# Swaps in a minibinder against TraR

The target was the conjugal transfer protein TraR from Pseudoalteromonas.

Target sequence: MNSKQTRHFQDQLECELFTVRQALLAELKQSSQNFAGELAKLLEQSSPAKWLDITAEHINPQQYPHVQRLLKLEAALCQIDIGQFGYCCDCEAQLDANAIQTDPTIQRCRKCALRHT

Starting minibinder, 92 residues: SRRFREFLERLREEGREAERSLEEFVEALEEEVARFLDRLGPTPRIEIYRALLEAYFRAILRSGEPEDPEEALAERERYADYFVDLFERRLG

Here is the predicted structure of the unmutated complex.
């Protein structure tokens, strides 16, 4: 994958990261549960880069789709940073281009992904 | 912080070691990174970095090194500099 293609996916991922962060905050502010309001205040007082870690200390990520998406987005951006974007994190095979276009946060080829289910 | 700066300096020193095999170089980097990440704890962000850096270290070993010793050392220095920059941007 050339640097122009990688920059395109990086821009897309960063745009979605911003959107999902705001959606998480909005969901917490709209919740009637007291812990959600307190968590929203903590997030607002912190850098957005730390929101995933702060949130994981207070909630079960499996119950919050926005948190699950944040995990995938941060992992994909890390793969870009280390030059591994577009390769399976288990077997290092090149990922399918159509699959990456559909979801740029995929981390495993089909074979390795099936082993994790 | 002082511990973070000392960690970064150790990474740079590993990149300047000329008398190691590629495997020894990668093992030394891997040990330094693992030790540092262990101090930060098992947060979701740290676990993401741990997993991806393990894959990256394997990719370095698979790629091998240039035959020219000067080019090999320069490449190791570039790996070390890359990790220093990455950690400063993402964990600093």
């Amino acid at each position: 994958m050339n640097s122009k293609q990688t920059r395109h996916f990086q821009d897309q991922l960063e745009c979605e990261l911003f959107t999902v962060r705001q959606a998480l905050l909005a969901e917490l502010k709209q919740s009637s549960q007291n812990f959600a309001g307190e968590l929203a205040k903590l997030l607002e007082q912190s850098s957005p880069a730390k929101w995933l870690d702060i949130t994981a200390e207070h909630i079960n990520p499996q119950q919050y789709p926005h948190v699950q998406r944040l995990l995938k987005l941060e992992a994909a951006l890390c793969q870009i940073d280390i030059g591994q974007f577009g390769y399976c994190c288990d077997c290092e095979a090149q990922l399918d281009a159509n699959a990456i276009q559909t979801d740029p946060t995929i981390q495993r080829c089909r074979k390795c992904a099936l082993r994790h289910t | 912080s002082r511990r973070f700066r000392e960690f970064l300096e150790r990474l740079r020193e590993e990149g300047r070691e000329a008398e190691r095999s590629l495997e020894e170089f990668v093992e030394a980097l891997e040990e330094e990174v693992a030790r540092f990440l262990d101090r930060l704890g098992p947060t979701p962000r740290i676990e993401i970095y741990r997993a991806l850096l393990e894959a990256y270290f394997r990719a370095i070993l698979r790629s091998g090194e240039p035959e020219d010793p000067e080019e090999a050392l320069a490449e190791r220095e570039r790996y070390a500099d890359y990790f220093v920059d990455l950690f400063e941007r993402r964990l600093g």

The site on TraR comprised a helical patch around L52, D53 and A56, a helical stretch from L71 to I82, and loop residues including Q84, C89 and E92. It mixed nonpolar surface (A75, C78, I82) with acidic side chains (D53, E74, D81, E92).

In the starting binder, T43, P44 and R45 gathered around target D53. Along helix 3, I48, Y49, L52 and Y56 lay against the nonpolar surface, while R58 and R62 reached the target's loop. Helix 4 presented Y82, L86, R89 and R90 around target D81.

All structures and effects here are computational, with each outcome decided by a predicted interface rather than an assay. Each variant was made from, and compared with, the baseline, meaning the best design up to that point.

## 1. R62D

Computed binding went down with R62D, in helix 3. The arginine had formed a salt bridge with target E92. The variant could not be placed reliably, but aspartate probably replaced that attraction with repulsion between two acids.

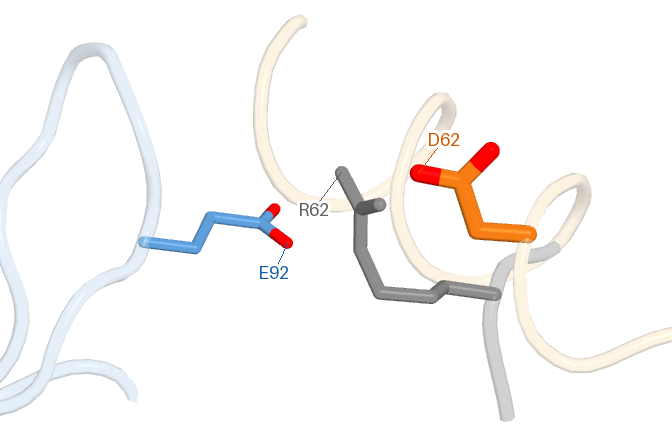
R62D beside target E92, with the old side chain in gray, the new one in orange and the target in blue. The close-ups each come from a single predicted structure, whose polar contacts are dashed; the text goes by what most predictions agree on, which may be fewer bonds.

## 2. Y82F

Y82F, in helix 4, left computed binding about the same. Tyrosine had hydrogen-bonded to the backbone of target D81 and I82; phenylalanine, lacking the hydroxyl, simply rested against both residues. Those hydrogen bonds apparently offered little net benefit.

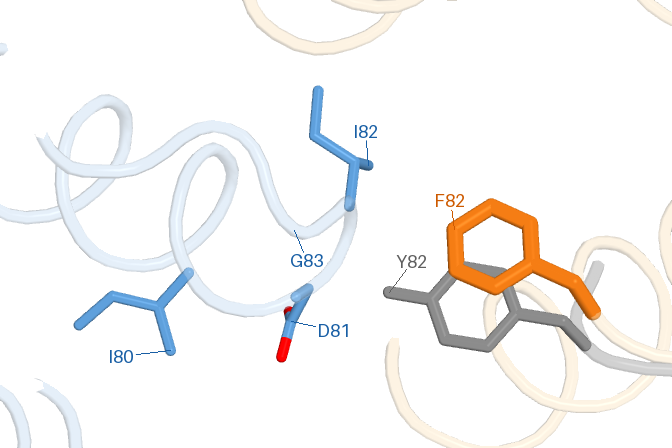
Y82F with target I80, D81, I82 and G83.

## 3. R45E/Y49L/Y56R/Y82R

Together, R45E/Y49L/Y56R/Y82R lowered computed binding. Binder R45 had paired with target D53 and E74, and the tyrosines had covered target C78, I82 and Q84. Glutamate among acids was a plausible liability, but without a trustworthy structure or separate tests, no single swap could be blamed.

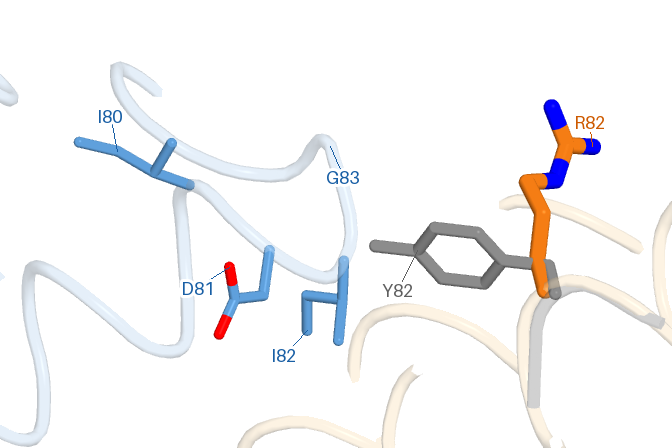
Y82R overlaid on the baseline pose, near target D81 and I82.

## 4. R3A

With R3A, computed binding hardly moved. Binder R3 sat in helix 1 without a lasting target contact, which fitted the neutral result, although the variant's placement was uncertain.

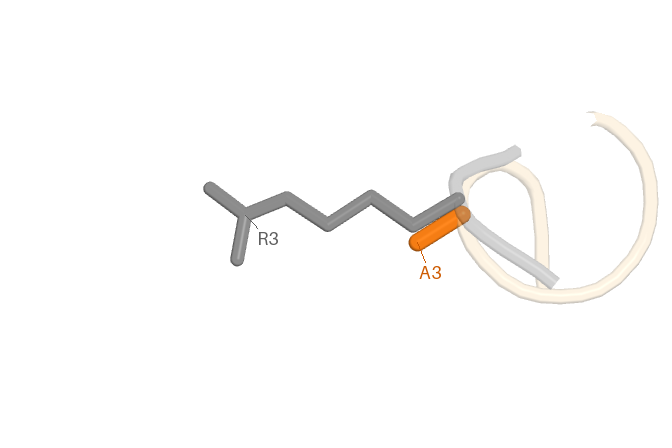
R3A, with no target residue near enough to draw.

## 5. T43K/A55H

The pair T43K/A55H sent computed binding down. Binder T43, in the loop before helix 3, had hydrogen-bonded to target D53, while A55 grazed target C89 and E92. The new contacts were unresolved; either losing threonine's short-range bond or crowding the target's loop could have mattered.

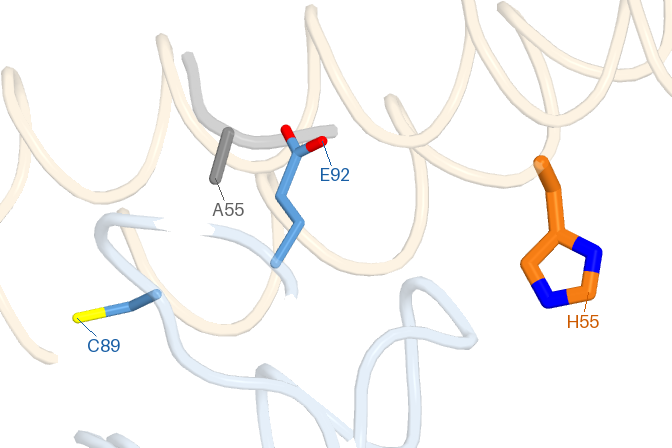
A55H laid onto the baseline pose, beside target C89 and E92.

## 6. Y82W

Y82W made no appreciable difference to computed binding. Tryptophan's position could not be established, but a second removal of the hydroxyl again suggested that its bonds to the target backbone were dispensable. The baseline kept tyrosine.

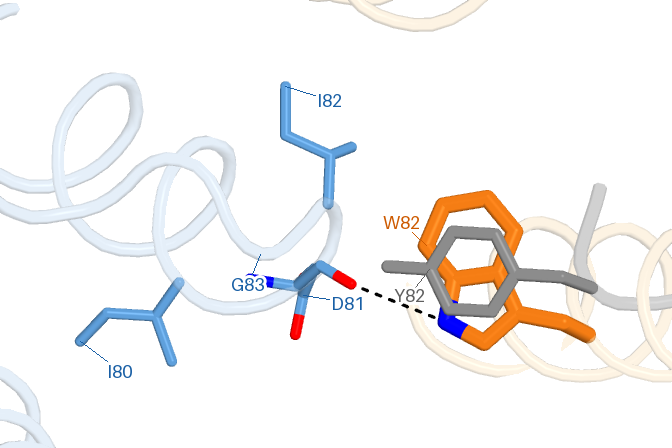
Y82W with target residues I80 through G83.

## 7. I48F

Computed binding fell with I48F. Binder I48, in helix 3, had nestled against target A75. No dependable arrangement emerged for phenylalanine, whose larger, rigid ring may have been hard to fit so close to the target helix.

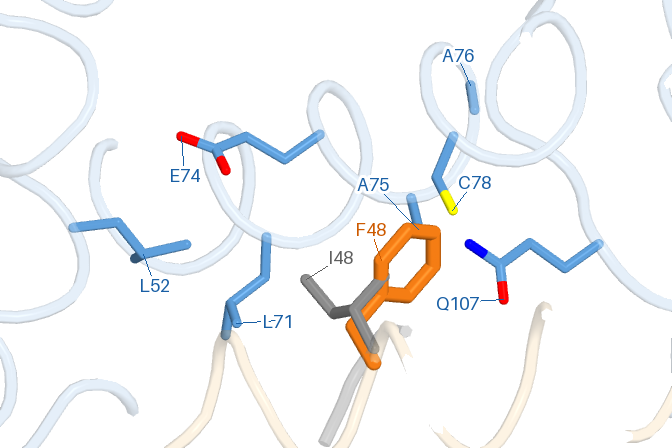
I48F superimposed on the baseline pose, with target L71, E74, A75 and C78.

## 8. R45Y/R89T

R45Y/R89T brought computed binding down. It removed arginines that had formed salt bridges in separate places: binder R45 with target D53 and E74, and binder R89 with target D81. Lost charge pairing was a possible cause, though the new geometry and each swap's share remained unknown.

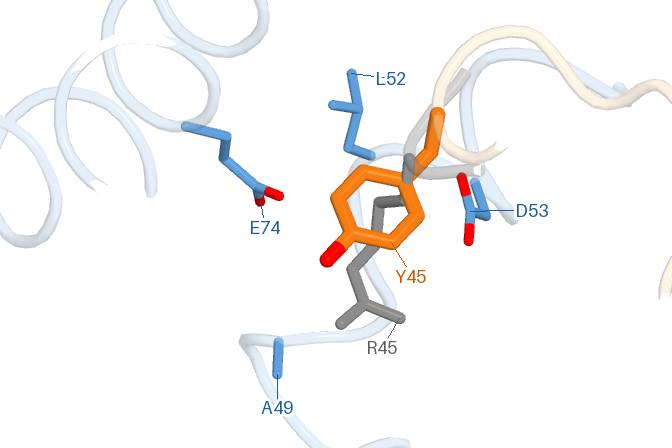
R45Y on the baseline pose, among target A49, L52, D53 and E74.

## 9. Y49G

After Y49G, computed binding dropped. The binder's tyrosine had leaned on target C78. The variant's fit was uncertain, but glycine offers no side chain for packing and tends to destabilize helices, so both the contact and helix 3 may have suffered.

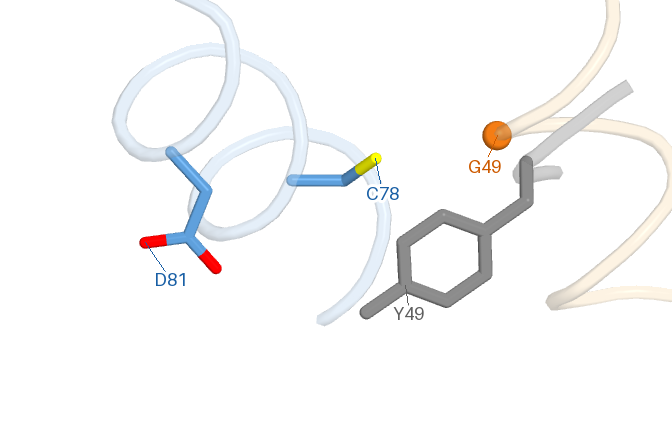
Y49G near target C78 and D81.

## 10. R45E/I48A/Y56L/R90A

Computed binding declined with R45E/I48A/Y56L/R90A. These swaps reversed the charge facing target D53 and E74, shrank side chains covering target A75 and I82, and removed a partner of target D81. Any could have contributed, and no reliable structure distinguished them.

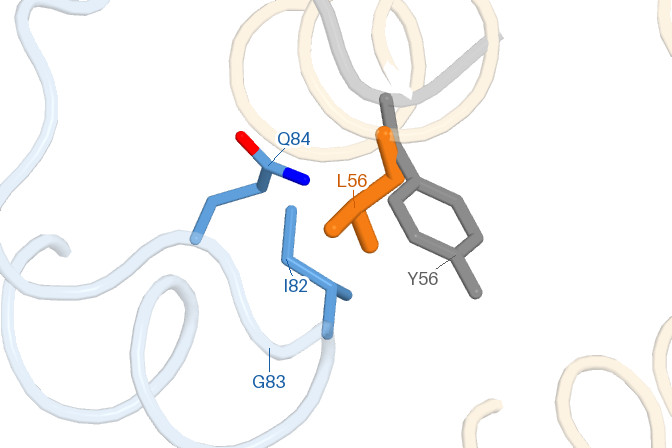
Y56L overlaid on the baseline pose, with target I82, G83 and Q84.

## 11. Y49N

Y49N also reduced computed binding. Asparagine's contacts could not be determined, but a short polar group would be a poor substitute for a ring against target C78. Like the glycine result, this suggested a need for packing bulk, helix stability or both.

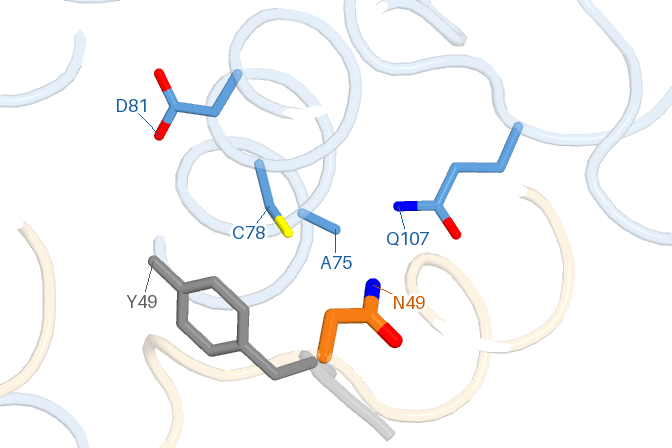
Y49N set on the baseline pose, near target A75, C78 and D81.

## 12. L52V/Y82R

With L52V/Y82R, computed binding went up sharply, and this variant became the baseline. Binder V52 touched the same target residues as leucine had: A75, C78 and Q79. Binder R82 gave up tyrosine's hydrogen bonds and only brushed target D81 and I82.

Elsewhere, binder R45 gained contact with target L52, binder I48 met target E74, and binder Y49 hydrogen-bonded to that glutamate. The shorter valine may have let helix 3 settle more snugly, but neither swap was tested alone.

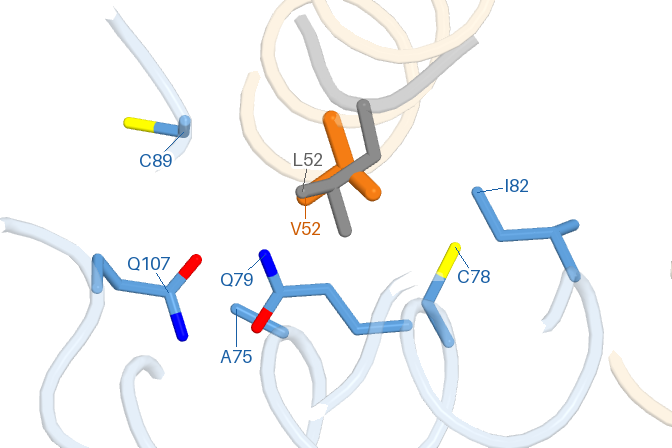
L52V amid target A75, C78, Q79 and I82.

## 13. T43Y/R45Y/I48L/L86N

T43Y/R45Y/I48L/L86N drove computed binding far down. In the baseline, binder T43 and R45 had made polar bonds to target D53 and E74, binder I48 had fitted against target L71, E74 and A75, and binder L86 had covered target C78, D81 and I82. The variant lacked a credible placement; disturbing polar and nonpolar contacts together probably cost too much.

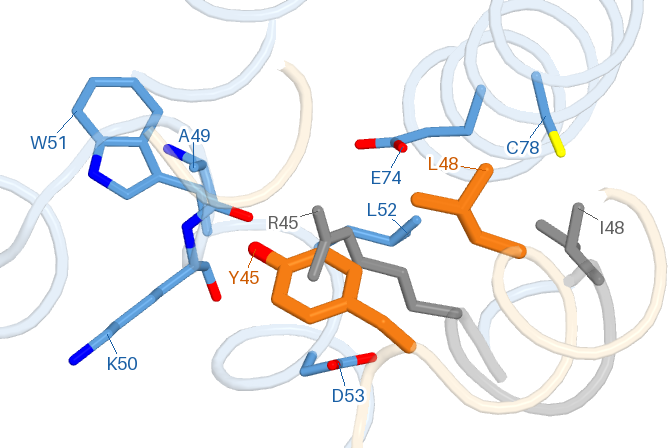
R45Y and I48L on the baseline pose, with target L52, D53, E74 and C78.

## 14. T43K/I48Y/A59K/R62K

Computed binding fell steeply with T43K/I48Y/A59K/R62K. Binder T43 had bonded to target D53, and binder A59 and R62 had held target E92. Lysine preserves arginine's charge but not its hydrogen-bonding geometry, and a ring at 48 echoed I48F. With the new contacts unresolved, these remained only candidate explanations.

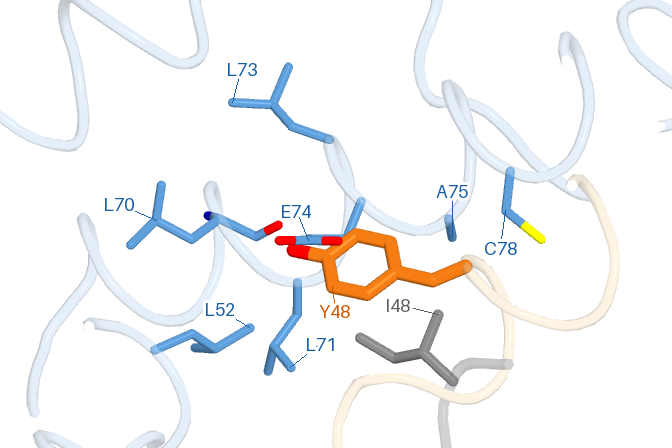
I48Y laid onto the baseline pose, near target L71, E74, A75 and C78.

## 15. R45K/L53R/R82A/R90L

R45K/L53R/R82A/R90L produced a large drop in computed binding. Binder L53 had touched target I82, an unpromising neighbor for a charge, and binder R90 had formed salt bridges with target E14 and D81, which leucine cannot make. Lysine at 45 might also have paired differently with target E74. The modelled complex was too uncertain to separate these possibilities.

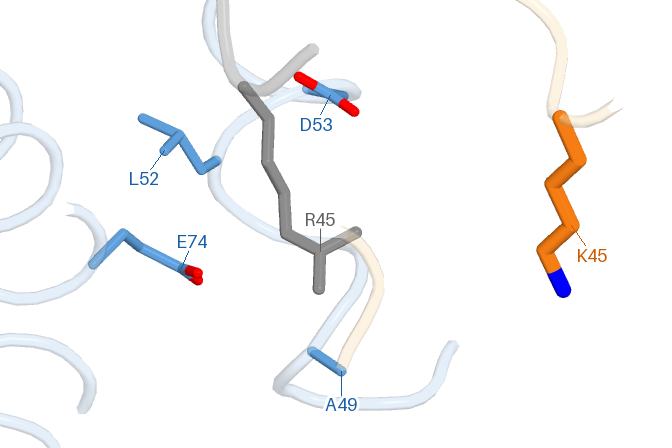
R45K superimposed on the baseline pose, beside target A49, L52, D53 and E74.

## 16. L86M

L86M raised computed binding and was carried forward. Methionine kept leucine's contacts with target D81 and I82, but not C78, and binder R89 gained packing against target D81. Meanwhile, binder R45 lost its salt bridge to target E74, and binder Y56 its hydrogen bond to the target I82 backbone. These mixed changes did not clearly explain the gain.

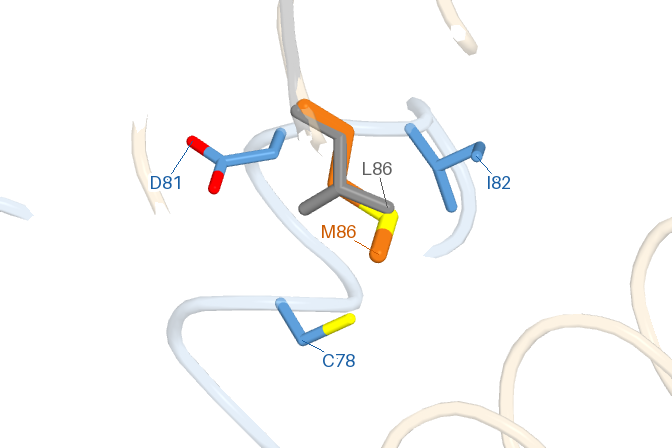
L86M with target C78, D81 and I82.

## 17. F83L

Computed binding rose with F83L, which joined the baseline. In helix 4, phenylalanine had made no consistent contact with TraR, whereas leucine reached target I82. It plausibly improved the nonpolar cover around that side chain.

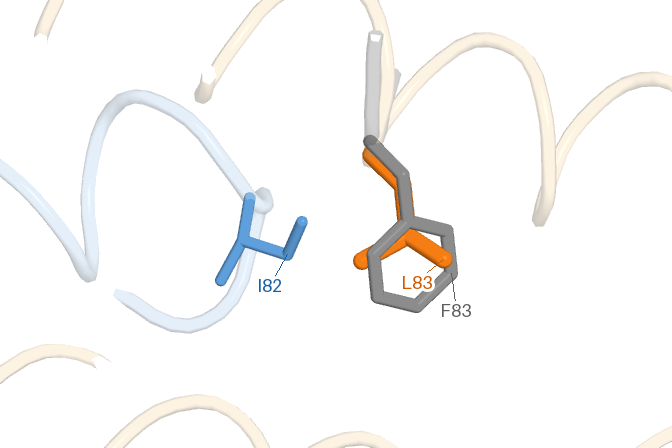
F83L next to target I82.

## 18. E30R/R45M/R82I/M86F

E30R/R45M/R82I/M86F took computed binding up, and all four swaps were kept. Binder position 30, in helix 2, had no stable target contact before or after. Binder M45 lost arginine's contacts with target A49, but lay against target L52, D53 and E74 and kept the hydrogen bond from its own backbone to D53.

Binder I82 touched target I82, as arginine had come to do, and binder F86 added target C78 to methionine's contacts. Binder I48 also reached target C78, binder V52 reached target I82, and binder R90 gained a salt bridge to target E74. Fuller nonpolar packing may have helped, but the gain belonged to the set.

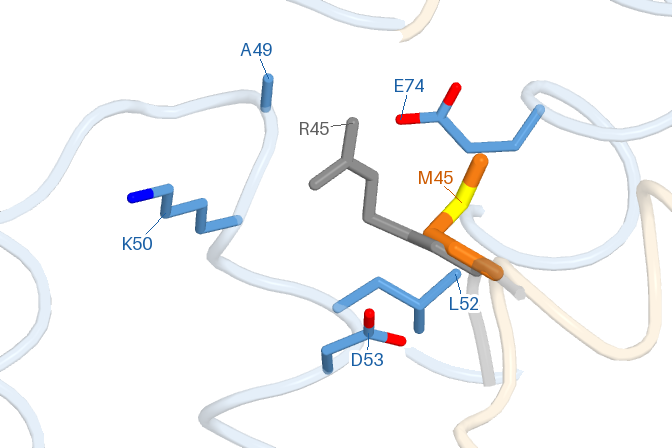
R45M with target A49, L52, D53 and E74.

## What TraR wants from a binder

Variant 18 was the best design, with computed binding far above the start. It carried E30R/R45M/L52V/Y82I/F83L/L86F.

Final sequence: SRRFREFLERLREEGREAERSLEEFVEALREEVARFLDRLGPTPMIEIYRAVLEAYFRAILRSGEPEDPEEALAERERYADILVDFFERRLG

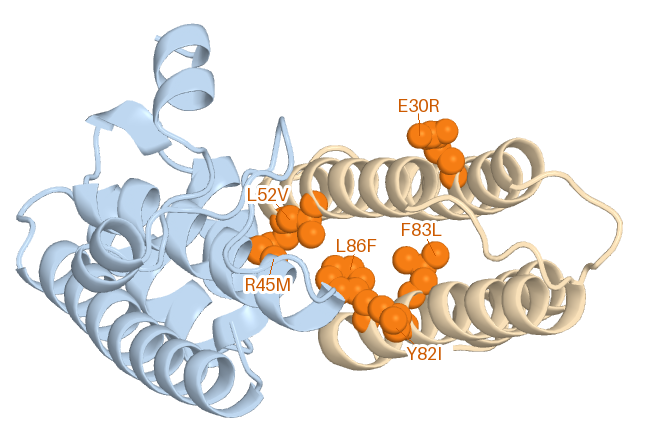
The final complex, with TraR in pale blue, the binder in pale orange and side chains that differ from the start as orange spheres.

The predictions favored a closely fitted nonpolar center over target A75, C78 and I82. On helix 3, that meant branched side chains at 48 and 52 (isoleucine and valine in the best design), supported by Y49, L53 and Y56. On helix 4, leucine outperformed phenylalanine at 83, although its target contact did not persist in the final complex. Methionine improved on leucine at 86, where phenylalanine also served within a set. Binder position 82 was permissive.

Around that center, the favored designs met the target's acids with polar partners: binder T43 and the backbone at 45 for D53, binder R62 for E92, and binder R89 and R90 for D81, with R90 also reaching E74. Position 45 did not require a positive charge in the final setting.

The predictions argued most directly against an acid at binder position 62, an aromatic ring at 48, and glycine or asparagine at 49. Glutamate at 45, a charge at 53, and replacement of T43, R89 or R90 also looked unfavorable, though that evidence came only from combined swaps.